Student: What surface of the target does this binder cover?

Tutor: The target is a flavin reductase from Burkholderiales. The modelled site spans helices, strands and loops, mixing charged and polar side chains with aromatic ones. Everything said here about structures and binding comes from computational prediction, not measurement.

Student: The target's sequence is: MIMTPVPFDSKDFRRALGRFATGVTVVTTSGNGSMPIGMTCNSFTSLSLDPPLVQWSIAKNSRNYTVMCAANHFAVHVLEAGQSELCHQFSARDIDRFANVPLETGLHGLPLLNNYHARFECEMYARHEAGDHTIVVGRVLRVSHNEGDPLIFYCGSLLHGASLDPTGV

The starting design, a 74-residue minibinder, is: QEDDEAFRDYDQYLFNSGVDYSEGEYKFMLLKDELHEAQRENARNPDPEIEEIIRELKPILKVMLKEVKEERAQ

The two are predicted to dock like this:
């Protein structure tokens, strides 16, 4: 008798995905007329040291899909512990995502967030469609990072990276 | 509790996918963060006022979750 695969439902899949703690990022680029475009994601990871590559993915049904996939440059901002509201602000539609957000101008005119745990200014390197997302690969042109605690996403919750007590382990 | 798990389960996929939140989803996520912070603080330092806040927030979030699920299914 041949064993059949055990099916799983989408809730179990999402719960399993949540067991992998991630940082949180905001990715920015310039739209038409130098209008800033930005969105939150937690799919960011390293890819290569030589050349220096990072990756993240964007849903095909995102309102920013066409602009982000057509961009020649983008910046990735790893968020710090105090930025949970900013995380949600860059996920919302029908609001001004950049309201009360100070910006600097980066390489190639990129809109940059002033506050971050780490920041990568990238040129577009490659795009790879995969299911309902496109993987975006960036070649890192400039990197900076700051002291502090990261914003962590774990099991559907935003956590302060230093919340754990090392002595309580 | 099943309600706490349901609140956490809803946003894992949406957050990871980069799908834009509706206005209702945005408000839900902000209030959910408030609930989770209150729960963590109460666990560290139990406080009857924080316990009351938690008790008041849960039914509100349950209604909001139902509404955003129905909206997303459209």

Each step makes one or more swaps in the parent, the best design so far. Would S17E/R44E tighten or loosen the grip on the target?

Tutor: Neither, likely. The swaps put glutamates in the binder's first and second helices. Neither version settles into a reliable pose, so there are no contacts to compare, and the start remains the parent.

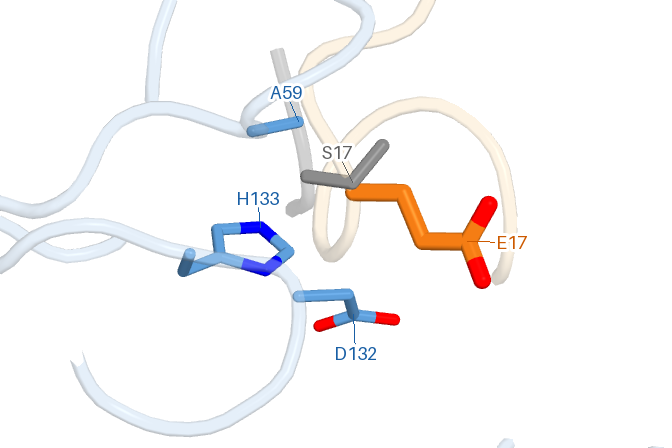
S17E near target A59, D132 and H133, with the old side chain gray, the new one orange and target residues blue. These views use one predicted model apiece and draw its polar contacts as dashes; the text goes by what most predictions agree on, which may be fewer bonds.

Student: What verdict would you give L30E?

Tutor: Neutral; predicted binding is flat. A hydrophobic side chain in the second helix becomes acidic, but the binder's placement stays uncertain. The swap is not kept.

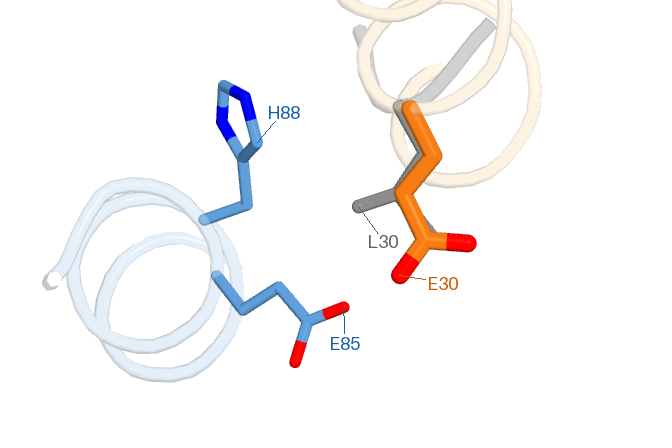
L30E with target E85 and H88.

Student: Predict the effect of Q12L/Y26F on complex formation.

Tutor: It is predicted to be unaffected. Unlike the parent, this variant has a credible pose: L12 in its first helix lies against target R14, and F26 in its second meets target H88, Q89, A92 and I95. The less polar pair brings no clear gain, so the parent stays.

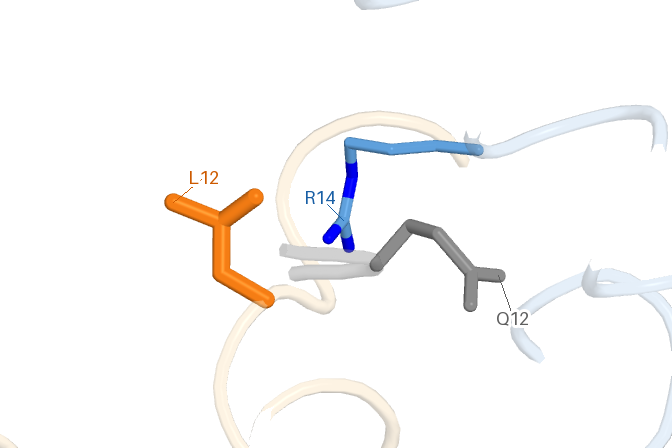
Q12L beside target R14, with the old binder laid onto the new pose.

Student: What is the expected binding outcome of Q12D?

Tutor: Probably unchanged binding. The binder's D12 also rests against target R14. An acid beside an arginine sounds attractive, but no salt bridge is modelled, and the parent keeps its glutamine.

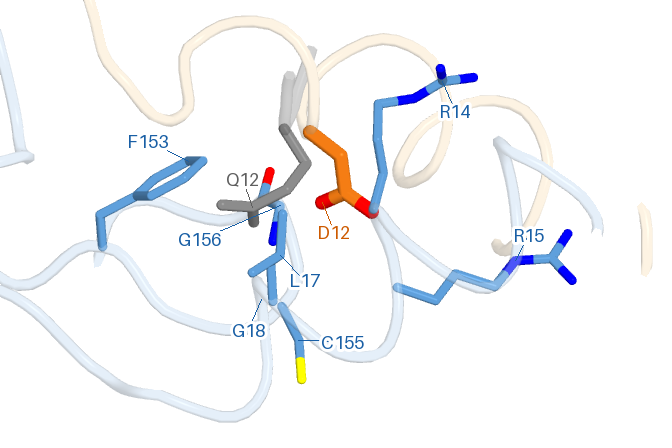
Q12D with target R14, R15, F153 and their neighbours.

Student: Does Q12K/F15L make this a better binder?

Tutor: No, it is predicted to be no different. The binder's K12 touches target R14, R15 and G156, while L15, a helical turn along, meets target F153. Neither is kept. Hydrophobic, acidic and basic residues at binder position 12 all fare alike, suggesting little preference in this background.

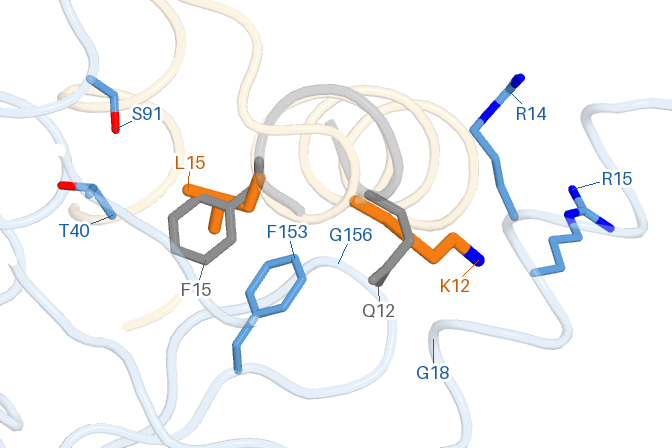
Q12K/F15L with target residues including R14, R15, F153 and G156.

Student: Does Y21L sacrifice binding strength?

Tutor: No, predicted strength is preserved, and the parent stays. The loop after the binder's first helix loses an aromatic ring and its hydroxyl. With neither version reliably placed, that says little about the tyrosine's role in a settled complex.

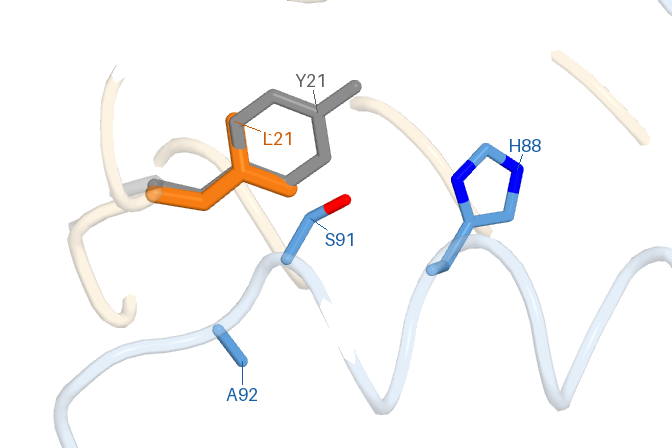
Y21L with target H88, S91 and A92.

Student: Would D20Y/E71R tighten or loosen the grip?

Tutor: Loosen it, by the prediction, so both are dropped. The binder loses one acid in that loop and another in its third helix. Becoming more positive might suit an arginine-bearing site poorly, but there is no dependable pose, and this step cannot separate the swaps.

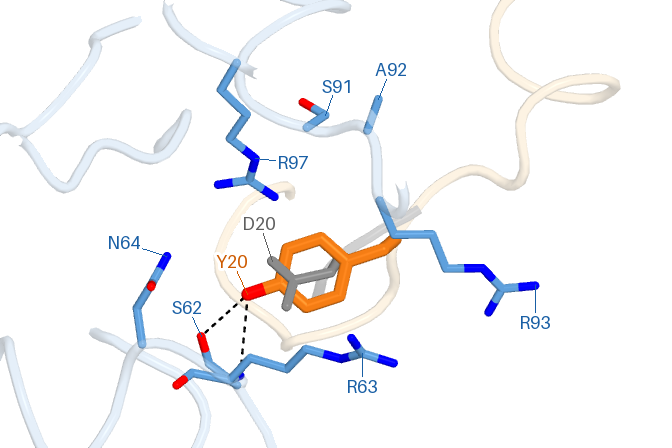
D20Y with target residues including R63, R93 and R97.

Student: What is your verdict on S22A?

Tutor: Unfavourable; predicted binding goes down, and the binder keeps S22. Serine's hydroxyl can steady a loop, which alanine cannot do in the same way, but without a trustworthy pose no contact explains the loss.

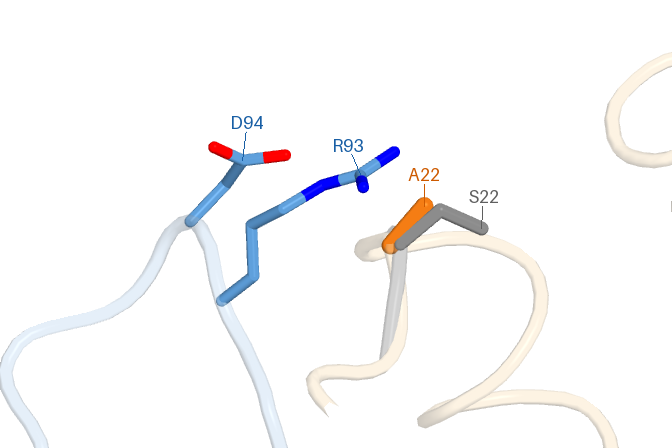
S22A with target R93 and D94.

Student: What do you predict for complex formation with F15M/I53R?

Tutor: It is predicted to be strongly favoured, and this variant becomes the parent. An uncertain placement gives way to a defined one, with the binder's M15 nestled against target N42 and F153. R53, in its third helix, makes no lasting target contact.

Flexible methionine may fit this spot better than a rigid phenylalanine or the branched leucine tried earlier. But replacing isoleucine with arginine could also help through the binder's own fold, so the credit belongs to the pair.

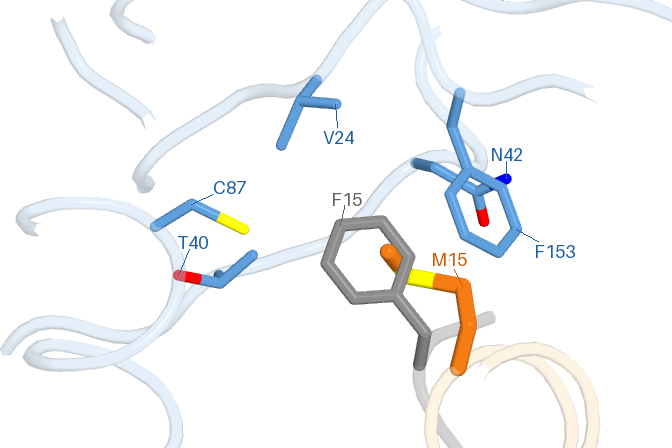
F15M with target V24, T40, N42, C87 and F153.

Student: What outcome is expected from D9T?

Tutor: Probably much diminished binding. In the parent's first helix, D9 lies against target K11 and forms a salt bridge with target R15. Threonine only grazes R15, and binder Y21 also loses its hydrogen bond to target H88. This basic patch appears to want a negative partner, and D9 stays.

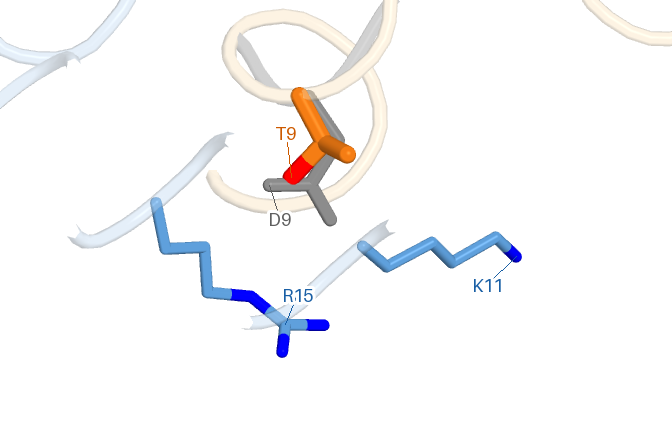
D9T with target K11 and R15.

Student: Does E2T make it a better binder?

Tutor: Yes, it is predicted to, and T2 joins the parent. Neither residue, near the binder's N-terminus, holds a steady contact with the target. Elsewhere, binder E5 loses a salt bridge to target R15, while binder R72 is no longer close to target R93. Relief of that repulsion may help, though the contacts offer no direct explanation.

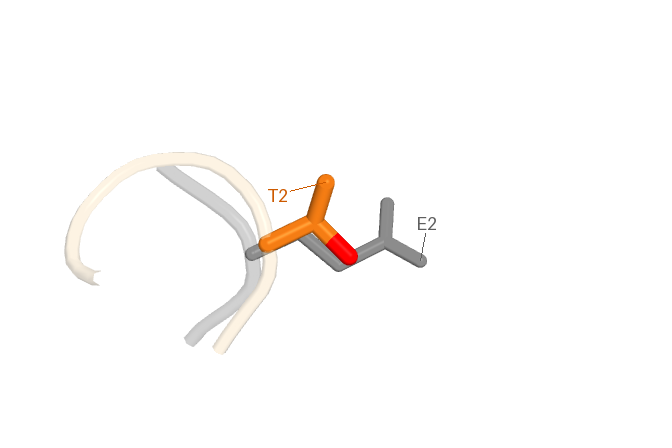
E2T, with no target residue close enough to be drawn.

Student: Does R40H cost any binding strength?

Tutor: No, modelled strength is preserved. R40, in the binder's second helix, only brushes target L158, L159 and H160, and histidine rests on target S163 instead. This looks like an even trade at the rim of the interface, and the parent keeps R40.

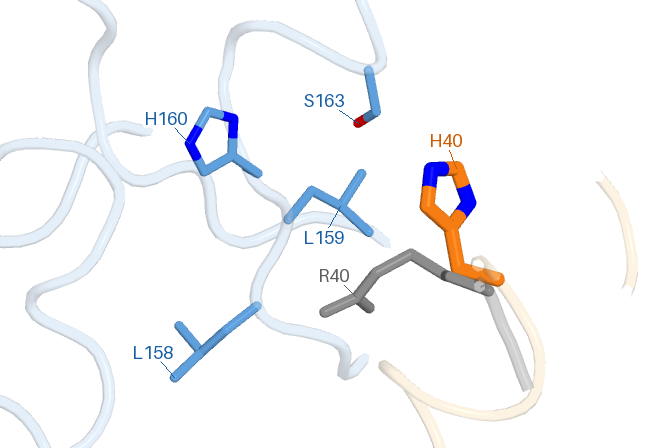
R40H with target L158, L159, H160 and S163.

Student: Would D20Y alone tighten or loosen the grip?

Tutor: It is predicted to loosen it greatly. The binder's D20 sits against target R63 and R93, hydrogen-bonds to the R63 backbone and forms a salt bridge with target R97. Tyrosine touches those arginines and hydrogen-bonds to target S62 and N64, but gives up the bridge and the backbone bond. Its new contacts apparently cannot replace a compact negative charge, so D20 stays.

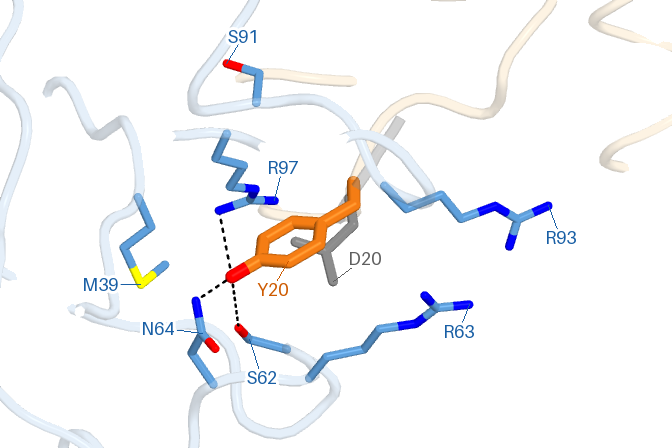
D20Y with target residues including S62, R63, N64, R93 and R97.

Student: How would you judge D20S/Y21N?

Tutor: Very unfavourable; predicted binding falls sharply, and the parent stands. Binder S20 touches target R93 and hydrogen-bonds to R97, but lacks the salt bridge and the bond to R63. Binder N21 keeps the backbone hydrogen bonds to target S91 and R93, yet loses tyrosine's packing on H88, S91 and A92 and its hydrogen bond to H88. The pose shifts too. Lost charge, lost packing or both could be responsible.

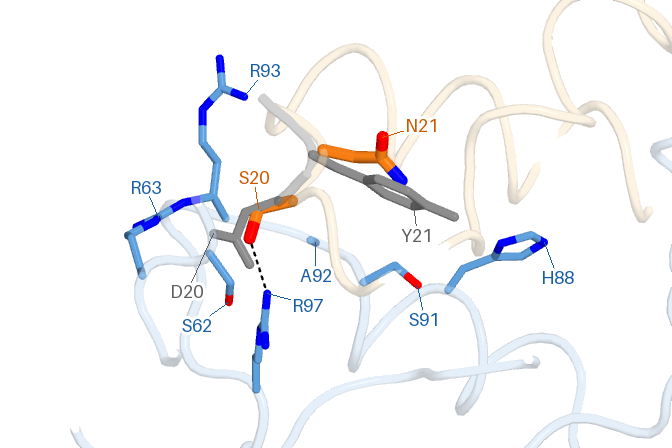
D20S/Y21N with target residues including R63, H88, S91, R93 and R97.

Student: Predict how D20W/R40T affects complex formation.

Tutor: It is predicted to be strongly disfavoured, so neither is kept. Tryptophan spreads over target S62, R63, N64, R93 and R97 without aspartate's salt bridge or hydrogen bond. Binder T40 loses the faint contacts that R40 makes. By analogy with D20Y, the bulky neutral ring is the likelier cause, although this step does not isolate it.

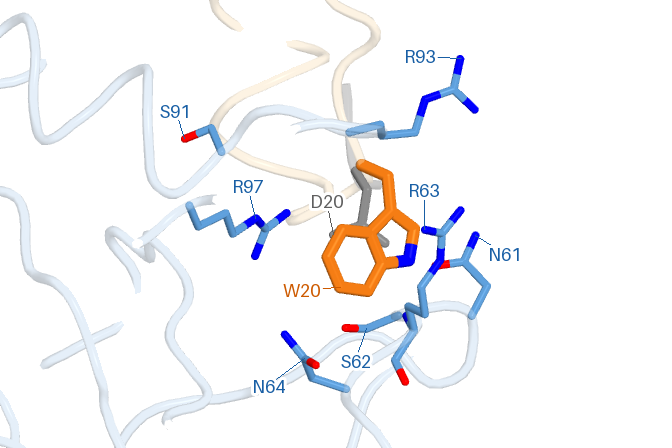
D20W with target residues including S62, R63, N64, R93 and R97.

Student: What should we expect from D11A/R44Q?

Tutor: Probably improved binding, and both swaps pass into the parent. D11, in the binder's first helix, lies against target F153 and G156, whereas alanine touches only G156. Binder position 44 has no stable target contact before or after. Removing a charge beside an aromatic ring may lower the cost of shedding water, but neither swap is tested alone.

Other contacts rearrange. Binder R8 gains a hydrogen bond to the backbone of target C155, binder H36 gains one to target S157, and binder D9 moves its salt bridge from target R15 to R14. Binder Y21 loses its packing on target A92 and its hydrogen bond to H88, so that bond seems dispensable.

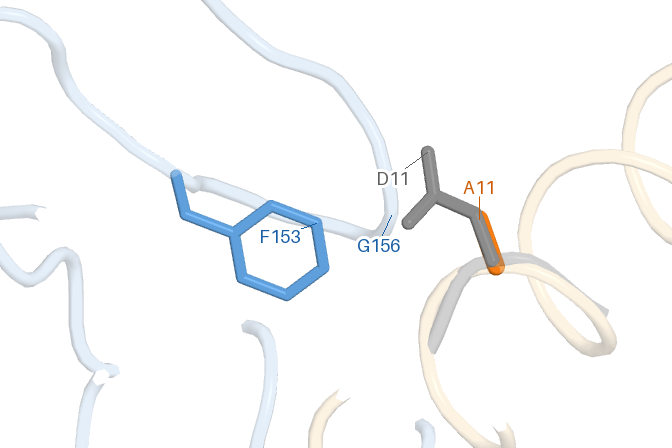
D11A with target F153 and G156.

Student: Does S17Y/D20E make a better binder?

Tutor: No, a worse one in the prediction, so the parent stays. Binder S17 skims target A59 and H133, while Y17 leans on target R14. Binder E20 forms salt bridges with target R63 and R97 but loses the hydrogen bond to the R63 backbone. Binder Y21 regains the contacts it just lost. Aspartate's shorter reach may matter as well as its charge, though the tyrosine at 17 could equally be the burden.

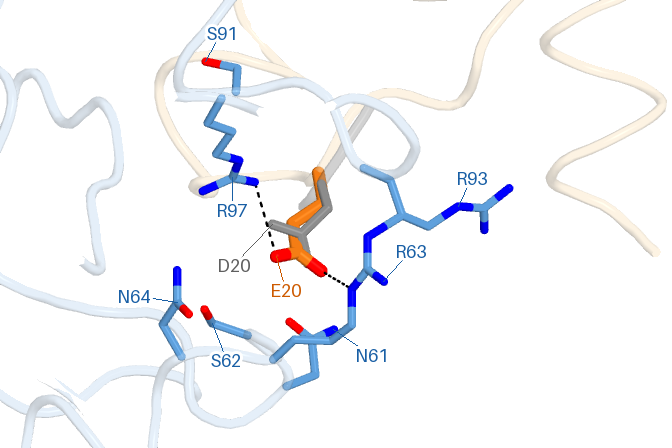
D20E with target residues including R63, R93 and R97.

Student: Does R8K/N16F sacrifice binding strength?

Tutor: No, computed strength is preserved. Binder K8 still touches target G156 but loses the hydrogen bond to C155. Binder F16 trades a backbone hydrogen bond to target H133 for packing against R14, L17, G18 and F153. Meanwhile, binder D9 switches back to target R15, and binder Q12 gains packing on target C155 and G156. Added packing may offset the lost hydrogen bonds, and neither swap is kept.

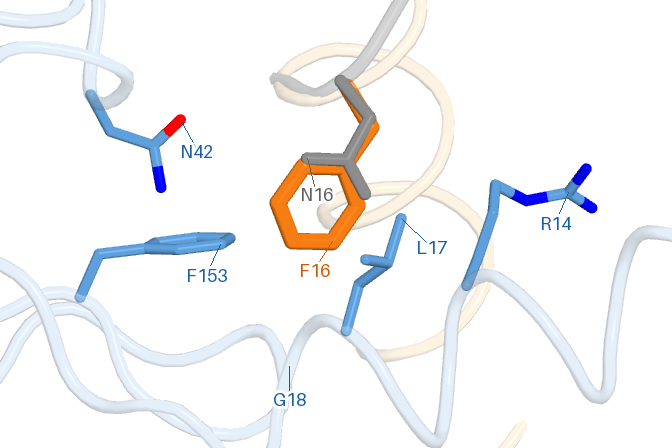
N16F with target R14, L17, G18, N42 and F153.

Student: Which design comes out best overall?

Tutor: The one carrying E2T/D11A/F15M/R44Q/I53R. It is predicted to bind far better than the start, with a confidently modelled interface. Its sequence is: QTDDEAFRDYAQYLMNSGVDYSEGEYKFMLLKDELHEAQRENAQNPDPEIEERIRELKPILKVMLKEVKEERAQ

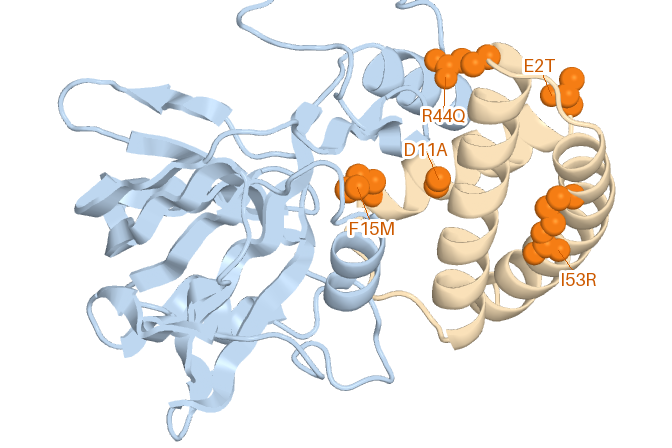
The whole final complex, with the target pale blue, the binder pale orange and side chains that differ from the start as orange spheres.

Student: So what does this target want from a binder?

Tutor: The predictions favour aspartate at binder position 20, among target R63, R93 and R97, and an acid at position 9, facing target R14 and R15. Around target F153 and G156, they favour methionine at binder position 15 and a small, uncharged residue at 11, though each arrives with a partner swap.

In the modelled interface, binder Y21 pairs its backbone with target S91 and R93, and joins binder Y26, M29 and D33 around target H88. Binder R8, Q12, N16 and H36 supply hydrogen bonds to target C155, G156, H133 and S157 respectively, although positions 8, 12 and 16 appear tolerant of change.

The predictions argue most strongly against removing the charge at binder position 9 or putting a bulky ring at 20. More tentatively, they discourage lengthening D20 to glutamate, shrinking D20 and Y21 together, or stripping the hydroxyl from S22.